Substitutions in a minibinder against PTS sugar transporter subunit IIA

The starting design is a 74-residue helical minibinder that lies against bacterial PTS sugar transporter subunit IIA mainly through its third helix. All structures and binding effects described here are computational predictions, with no experimental measurement behind them.

Target sequence: MLDPRHIRLSMKAHKKKDAIEELVTILHESGKIGEVQTLVKELLEREKMASTGIGEGIAIPHKLIPGLNDTLMVFGRKKEGVNFDSLDNKPATLFFLILGPEGHNVDHLRLLSKLARILRDPRFRETLQDAGRPEDIISAIRKQEEE

Starting binder sequence: MSLFEIDFDKSIEELVEEFYKQLEEIKKSGKLKDPKKEEVYEEAEKKLKEAVEKYNDIEILVNIYIRYIYLLMP

The predicted pose of the binder on its target:
Amino acid sequence: MLDPRHIRLSMKAHKKKDAIEELVTILHESGKIGEVQTLVKELLEREKMASTGIGEGIAIPHKLIPGLNDTLMVFGRKKEGVNFDSLDNKPATLFFLILGPEGHNVDHLRLLSKLARILRDPRFRETLQDAGRPEDIISAIRKQEEE
Amino acid sequence: MSLFEIDFDKSIEELVEEFYKQLEEIKKSGKLKDPKKEEVYEEAEKKLKEAVEKYNDIEILVNIYIRYIYLLMP
């Protein structure tokens, strides 16, 4: 599910809007979406309804998209952190953008819940923070899903 | 029942009841003795109620649940 081309280990964003735009742009650069600004607007509107900063340095921007055929996932890391309005007041340093097909709502919600659950493991989070290559991110996720 | 064992095949109404049940279990567990966690619990109840009344959208409800409950569980 997570394509190595959808992994950015050194994001440049400083603010929430920039972080969401940087993550969406990765999908555009890999040819998975045709337009950036409309999707960024929709994700920011989604953020205003309920922030996707879930604490412990994690943000999971997400949305069901009409007309999407497959779930798209992007991983981003910004070690300096970006304010995502998390309740623990910690900036987000690990980002998972998840776009799911509208009509596959149950699968979308299950993926979000599973990801949130495995991210509760501080060893897993540390592995993601310390990863040096995109392949290390993919391997860590696969390994954590097996446990 | 743990936080992330929710059956997403349920209706919105059933999921809201499950979310409130899990919040009540956290309250009964005695793990809210930390004032900051008690404050987060109270905000979670308020936001969940508002989200049901205002949005009635399962994706938003699940996000609010994950956002608030994630910090309350050990």
């Amino acid at each position: 599910m997570l394509d190595p081309r959808h992994i950015r280990l050194s994001m440049k964003a400083h603010k929430k809007k920039d972080a969401i735009e940087e993550l969406v742009t990765i999908l555009h650069e890999s040819g998975k979406i045709g337009e950036v600004q409309t999707l960024v607007k929709e994700l920011l509107e989604r953020e205003k309804m309920a922030s996707t900063g879930i604490g412990e340095g994690i943000a999971i921007p997400h949305k069901l998209i009409p007309g999407l055929n497959d779930t798209l996932m992007v991983f981003g890391r910004k070690k300096e952190g970006v304010n995502f309005d998390s309740l623990d007041n910690k900036p987000a340093t690990l980002f998972f953008l998840i776009l799911g097909p509208e009509g596959h709502n149950v699968d979308h919600l299950r993926l979000l819940s599973k990801l949130a659950r495995i991210l509760r493991d501080p060893r897993f989070r540390e592995t993601l923070q310390d990863a040096g290559r995109p392949e290390d991110i993919i391997s860590a996720i696969r390994k954590q899903e097996e446990e | 029942m743990s936080l992330f064992e929710i059956d997403f095949d349920k209706s919105i109404e059933e999921l809201v009841e499950e979310f409130y049940k899990q919040l009540e279990e956290i309250k009964k567990s005695g793990k809210l003795k930390d004032p900051k966690k008690e404050e987060v619990y109270e905000e979670a109840e308020k936001k969940l109620k508002e989200a049901v009344e205002k949005y009635n959208d399962i994706e938003i409800l699940v996000n609010i649940y994950i956002r608030y409950i994630y910090l309350l569980m050990p």

Along that helix, binder E59 and N63 sit by target R46 and H62, I66 packs against target I54, L112 and A116, R67 hydrogen-bonds to the target loops at S51, G53 and D85, and Y70 reaches target E56 and R120. Binder F4, F8 and D9 meet the target helix carrying L109, R110 and R117. Each variant is built on the best design so far, called the parent, and substitutions always refer to the binder.

If the binder takes on L3→E/Y55→S/P74→E, its predicted engagement with the target is impaired. In the parent, Y55 rests on target M49, P74 makes a backbone hydrogen bond to target R120, and L3 grazes that arginine. The variant cannot be placed reliably, so lost aromatic packing is only one possible cause.

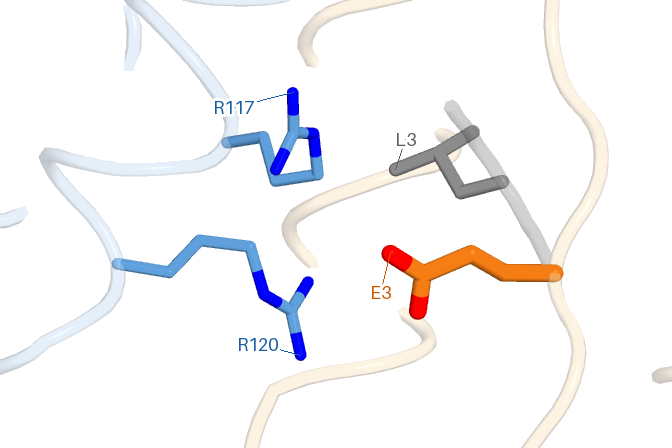
L3→E near target R117 and R120, with the variant overlaid on the parent's pose, the old side chain gray, the new one orange and target residues blue. Dashes in these pictures mark polar contacts in a single prediction; the discussion ignores those that don't recur across predictions.

If F4→Y/Y70→R is applied, binding is expected to go down. F4 lies against target S113, A116 and R117, and Y70 against target I54, E56 and R120. No dependable pose emerges, but an arginine at 70 may be a poor substitute for a ring so close to the positive charge of target R120.

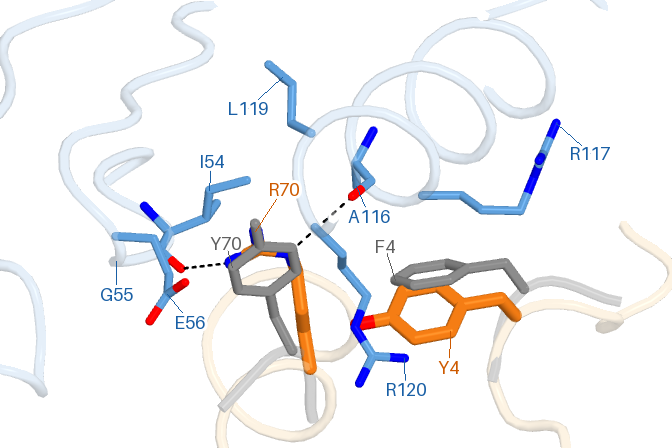
Y70→R and F4→Y with target I54, E56, A116, R117 and R120.

According to the prediction, I66→V/R67→K makes the binder much worse at holding the target, and its placement becomes uncertain. Valine offers less bulk to target I54, L112 and A116, while lysine lacks the branched guanidinium group that lets arginine bridge several backbone oxygens. Either loss could matter.

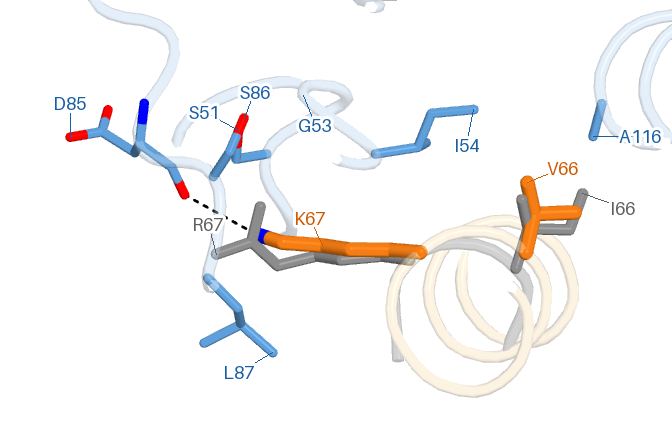
R67→K and I66→V with target S51, G53, I54, D85, L87 and A116.

Against the parent, F4→E/I58→L/I60→V is predicted to give a better binder, and it becomes the new parent. L58 and V60 keep their predecessors' contacts with target L109 and M49. E4 only brushes target R117, but binder L3 takes over the packing on target A116 and R117, and V40 reaches target L87. The salt bridge from D9 to target R110 is lost. This repacking may account for the gain, though no substitution is isolated.

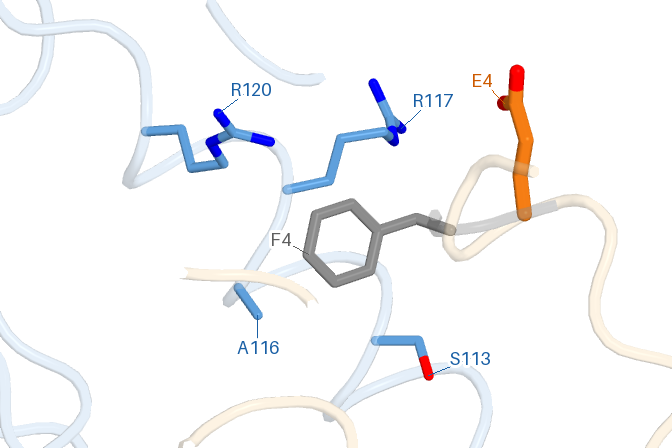
F4→E with target S113, A116, R117 and R120.

In this binder, Q22→I/I66→L/P74→N reduces predicted binding. Position 22 has no stable target contact before or after. L66 only skims target I54 and A116, where isoleucine packs, which suggests that shape matters here as well as hydrophobicity. N74 loses the backbone hydrogen bond to target R120, and binder R67 loses its bond to the target S51 side chain.

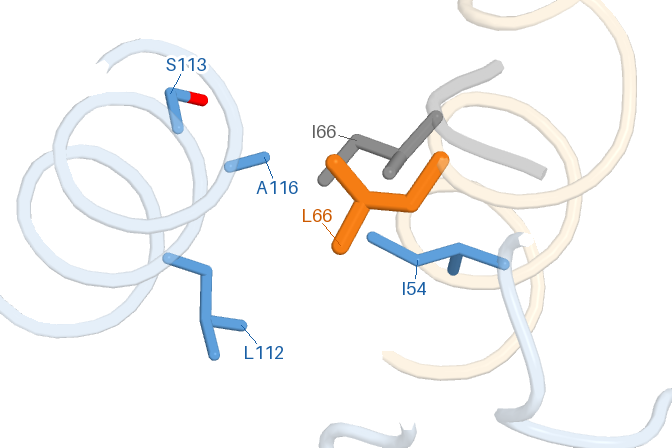
I66→L with target I54, L112, S113 and A116.

With E59→N/L71→R, modelled engagement is impaired. E59 hydrogen-bonds to target H108 and the backbone of K63 and L64, whereas the shorter N59 only packs against target R46, K63 and L64. R71 gains a bond to the target I54 backbone, but binder L3 leaves target A116 and R117. The decline cannot be assigned to either substitution alone.

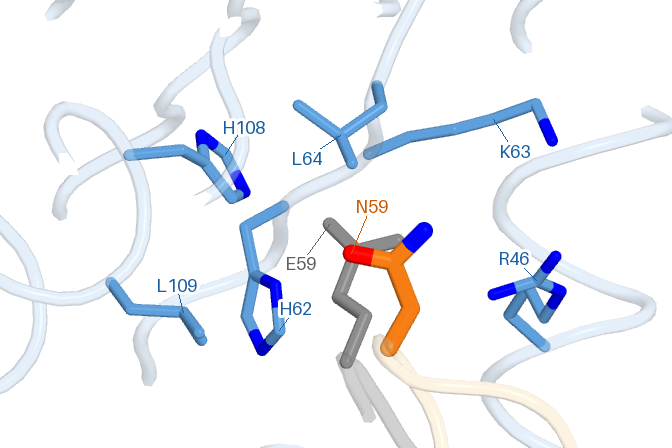
E59→N with target R46, H62, K63, L64, H108 and L109.

If F8→L/V60→F/Y68→I is applied, predicted binding falls sharply and no reliable pose remains. The substitutions remove rings from target L109 and L87, contacted by F8 and Y68 respectively, and add one where V60 meets target M49. Lost packing and crowding are both plausible.

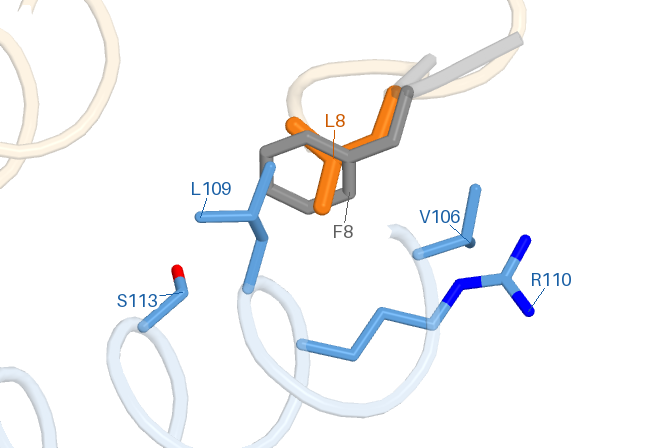
F8→L with target V106, L109, R110 and S113.

The prediction has F8→L/E59→A/N63→K making the binder far worse at holding the target, with its position unresolved. Besides shrinking F8, the variant removes the side chain with which E59 hydrogen-bonds. It also replaces N63, which bonds to the target S51 backbone, with a long cation that may be unwelcome near target R46 and H62.

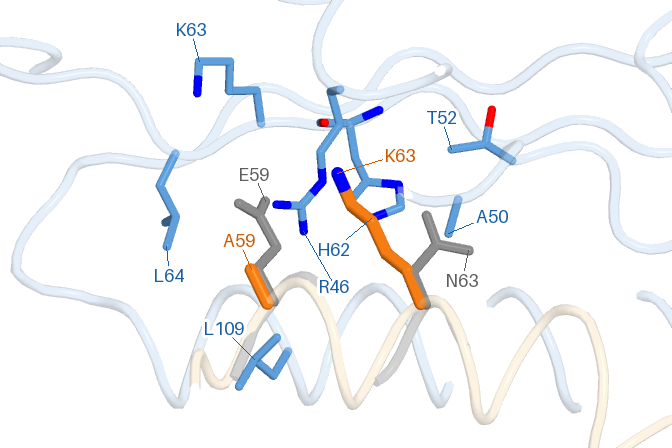
E59→A and N63→K, overlaid on the parent's pose, with target R46, A50, T52, H62, K63 and L64.

Relative to the parent, K31→E/Y65→F/I69→Y is predicted to yield a better binder and is carried forward. None of these positions holds a steady target contact in the parent, and afterwards only Y69 grazes target R120. Elsewhere, binder D9 regains its salt bridge to target R110, and N63 and I64 pack on target T52 and A50, while a few other contacts lapse. The benefit may be indirect, as the substituted residues' own contacts do not explain it.

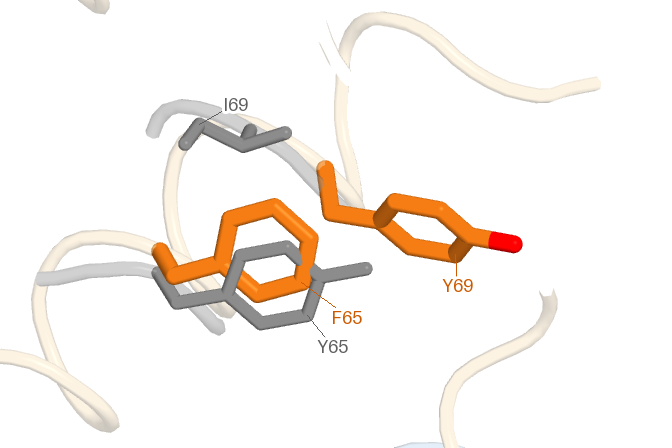
I69→Y and Y65→F, with no target residue near enough to be drawn.

In this binder, R67→M/Y68→L/L71→F greatly reduces computed binding. M67 still packs on target I54 and L87 but cannot reproduce the arginine's hydrogen bonds to the backbone of target S51, G53 and D85. L68 and F71 both lose contact with target L87. These loops appear to need hydrogen-bond donors as well as nonpolar cover.

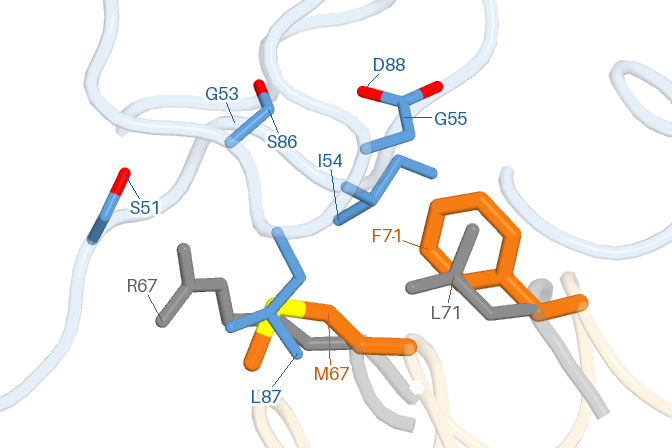
R67→M and L71→F with target S51, G53, I54, L87 and D88.

If the binder takes on E59→N/V62→I, its predicted engagement is enhanced, and this variant becomes the parent. N59 gives up the salt bridge to target R46 and the bond to target H108, but holds the hydrogen bond to the target L64 backbone. Position 62 moves from target L109 to H62. The pose shifts, bringing binder L15 and E18 onto target L109 as L3 and E4 leave target R117. Since E59→N also appears in a poorer variant, its value seems to depend on its neighbours and the pose.

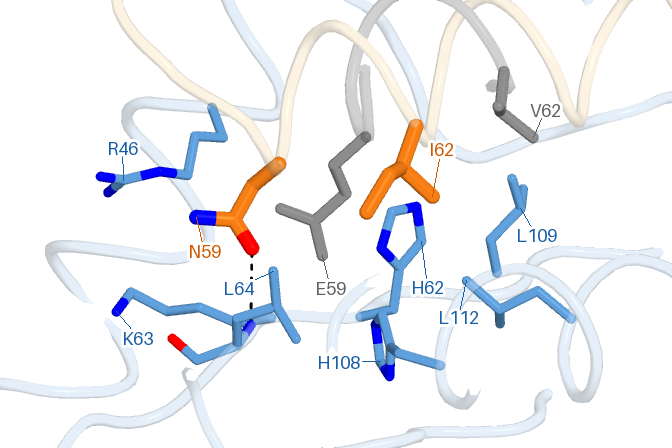
E59→N and V62→I with target R46, H62, K63, L64, H108 and L109.

If N63→S/Y70→F/M73→L is applied, binding is expected to go up, and all three substitutions are kept. S63 trades hydrogen bonds to the backbone of target A50 and S51 for one to target R46, while retaining the bond to target H62. F70 loses the tyrosine's bonds to target E56 and R125 but keeps its broad packing and adds target G55, suggesting that the ring matters more than the hydroxyl. L73 adds target A116 to the methionine's contacts with R117 and R120.

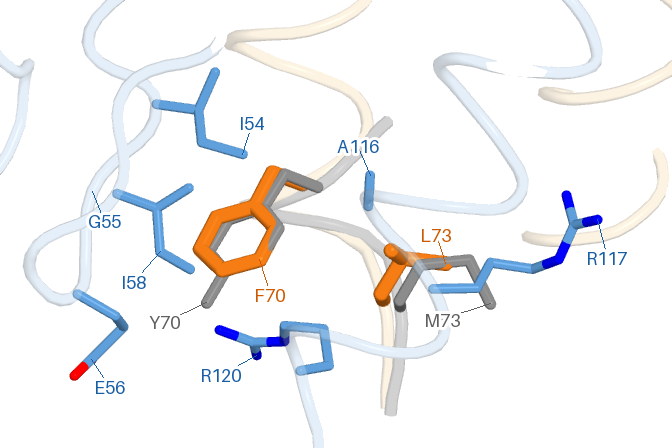
Y70→F and M73→L with target I54, G55, E56, I58, A116, R117 and R120.

According to the prediction, Q22→I/P74→N makes the binder worse at holding the target. In this parent, Q22 hydrogen-bonds to target S113, which isoleucine cannot do, and I22 packs on target L109 instead. N74 makes only glancing contacts, and binder F70 loses its backbone bond to target R120. New contacts elsewhere, including a salt bridge from E31 to that arginine, apparently do not compensate.

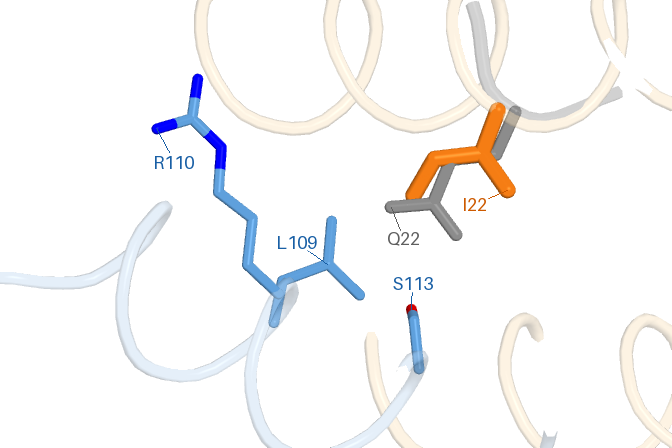
Q22→I with target L109, R110 and S113.

Against the parent, D57→L/F65→P is predicted to leave a far poorer binder, with no trustworthy pose. D57 has only marginal contact with target M49, while F65 now packs on target L109. Proline removes that ring and lacks the backbone NH needed within a helix, so it may distort the main binding helix.

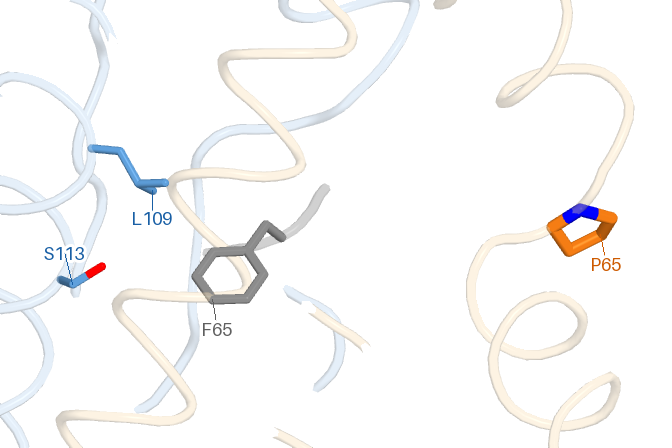
F65→P, overlaid on the parent's pose, with target L109 and S113.

In this binder, Q22→I/V52→F/P74→N strongly reduces predicted binding. Position 22 again exchanges its hydrogen bond to target S113 for packing on L109, and N74 stays peripheral. The drop exceeds that of Q22→I/P74→N alone, which implicates V52→F. Neither residue at 52 steadily touches the target, so the larger ring may disturb the binder's own packing.

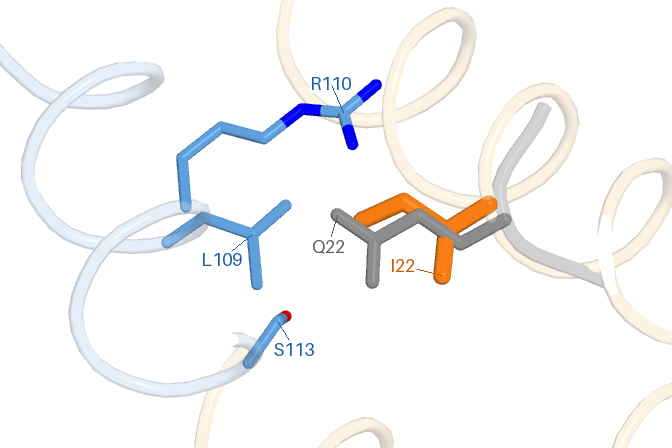
Q22→I with target L109, R110 and S113.

With S63→W/I64→V, engagement is predicted to be severely impaired. W63 packs against target T52, I54 and H62 and bonds to the S51 backbone, but the serine's hydrogen bonds to target R46 and H62 disappear. V64 scarcely reaches target A50. The pose shifts and binder L15 leaves target N105, V106 and L109, suggesting that the tryptophan fits only by displacing the binder.

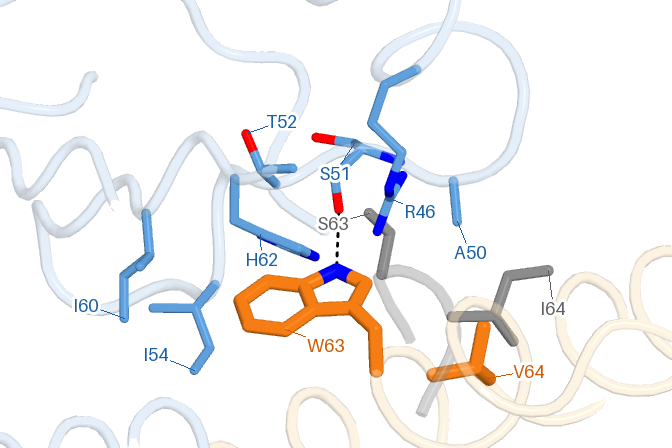
S63→W and I64→V with target R46, A50, S51, T52, I54 and H62.

If Y55→I/S63→D/R67→K is applied, computed binding drops steeply and the binder can no longer be placed with confidence. The variant removes the ring on target M49, puts a charge in place of the hydroxyl bonded to target R46 and H62, and replaces the arginine bonded to the target D85 backbone. Their effects cannot be separated, although every variant that replaces R67 fares much worse.

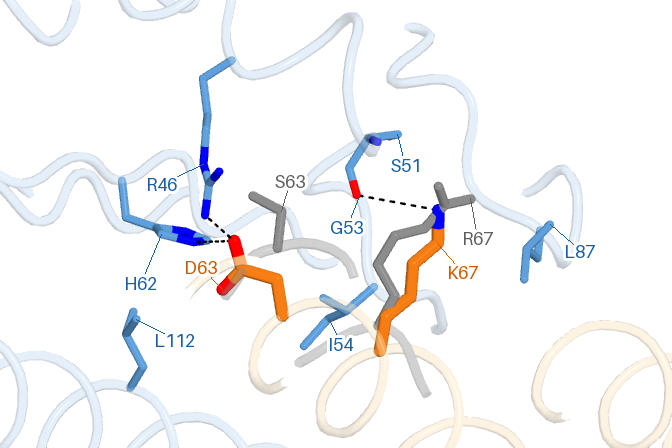
R67→K and S63→D with target R46, S51, G53, I54, H62 and L87.

According to the prediction, Y20→F/I64→V leaves the binder about as good at holding the target, and the parent is retained. Position 20 makes no lasting target contact. V64 loosens the packing on target A50, and binder I66 loses target S113, with little apparent cost. This tolerance points to the tryptophan as the main cause of the decline with S63→W/I64→V.

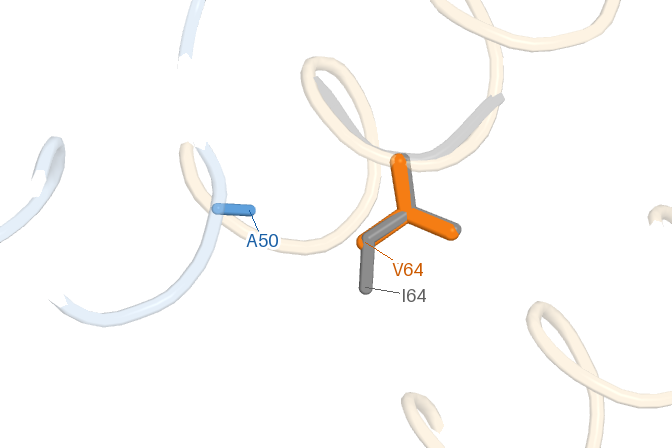
I64→V with target A50.

Compared with the parent, Q22→I/Y69→L/P74→N is predicted to give a poorer binder. I22 packs on target L109 and S113 without a hydrogen bond, and N74 remains at the edge. L69 keeps contact with target S113 but loses the tyrosine's packing and hydrogen bond with target R117. Because Q22→I/P74→N is already unfavorable, the share due to Y69→L is unclear.

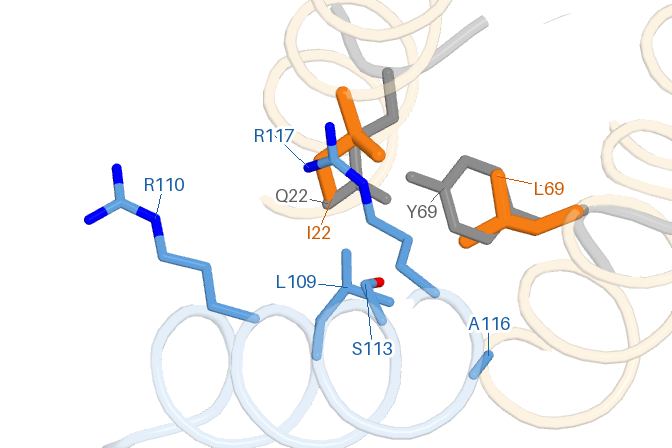
Q22→I and Y69→L with target L109, R110, S113, A116 and R117.

The best design overall is the N63→S/Y70→F/M73→L variant, which also inherits F4→E/I58→L/I60→V, K31→E/Y65→F/I69→Y and E59→N/V62→I. Its interface is modelled with confidence, and it is predicted to bind far better than the starting design.

Final binder sequence: MSLEEIDFDKSIEELVEEFYKQLEEIKKSGELKDPKKEEVYEEAEKKLKEAVEKYNDLNVLISIFIRYYFLLLP

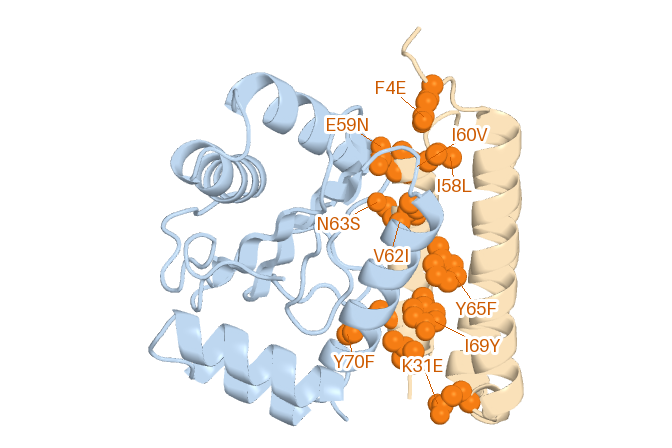
The whole final complex, with the target pale blue, the binder pale orange and side chains that differ from the start as orange spheres.

For this target, the predictions favor a continuous third helix with polar anchors among nonpolar side chains. They favor arginine at binder position 67 for the target loops around S51 and D85, a small neutral hydrogen-bonding residue at 63 for target R46 and H62, and a residue at 59 that bonds to the target L64 backbone, with asparagine serving alongside I62. The favored packing comes from isoleucine at 66 on target L109 and L112, an aromatic ring at 70 between target I54 and R120, leucine at 73 on target A116, and tyrosines at 55, 68 and 69 on target M49, L87 and R117. Binder L15, E18, F19 and F65 cover target L109, with E18 also pairing with target R110 and Q22 bonding to target S113.

The predictions disfavor replacing R67, bulky or charged residues at 63, proline within the third helix, phenylalanine at 52, and Q22→I together with P74→N. Most of these preferences are inferred from substitutions made in combination, so they apply most securely to this scaffold and pose.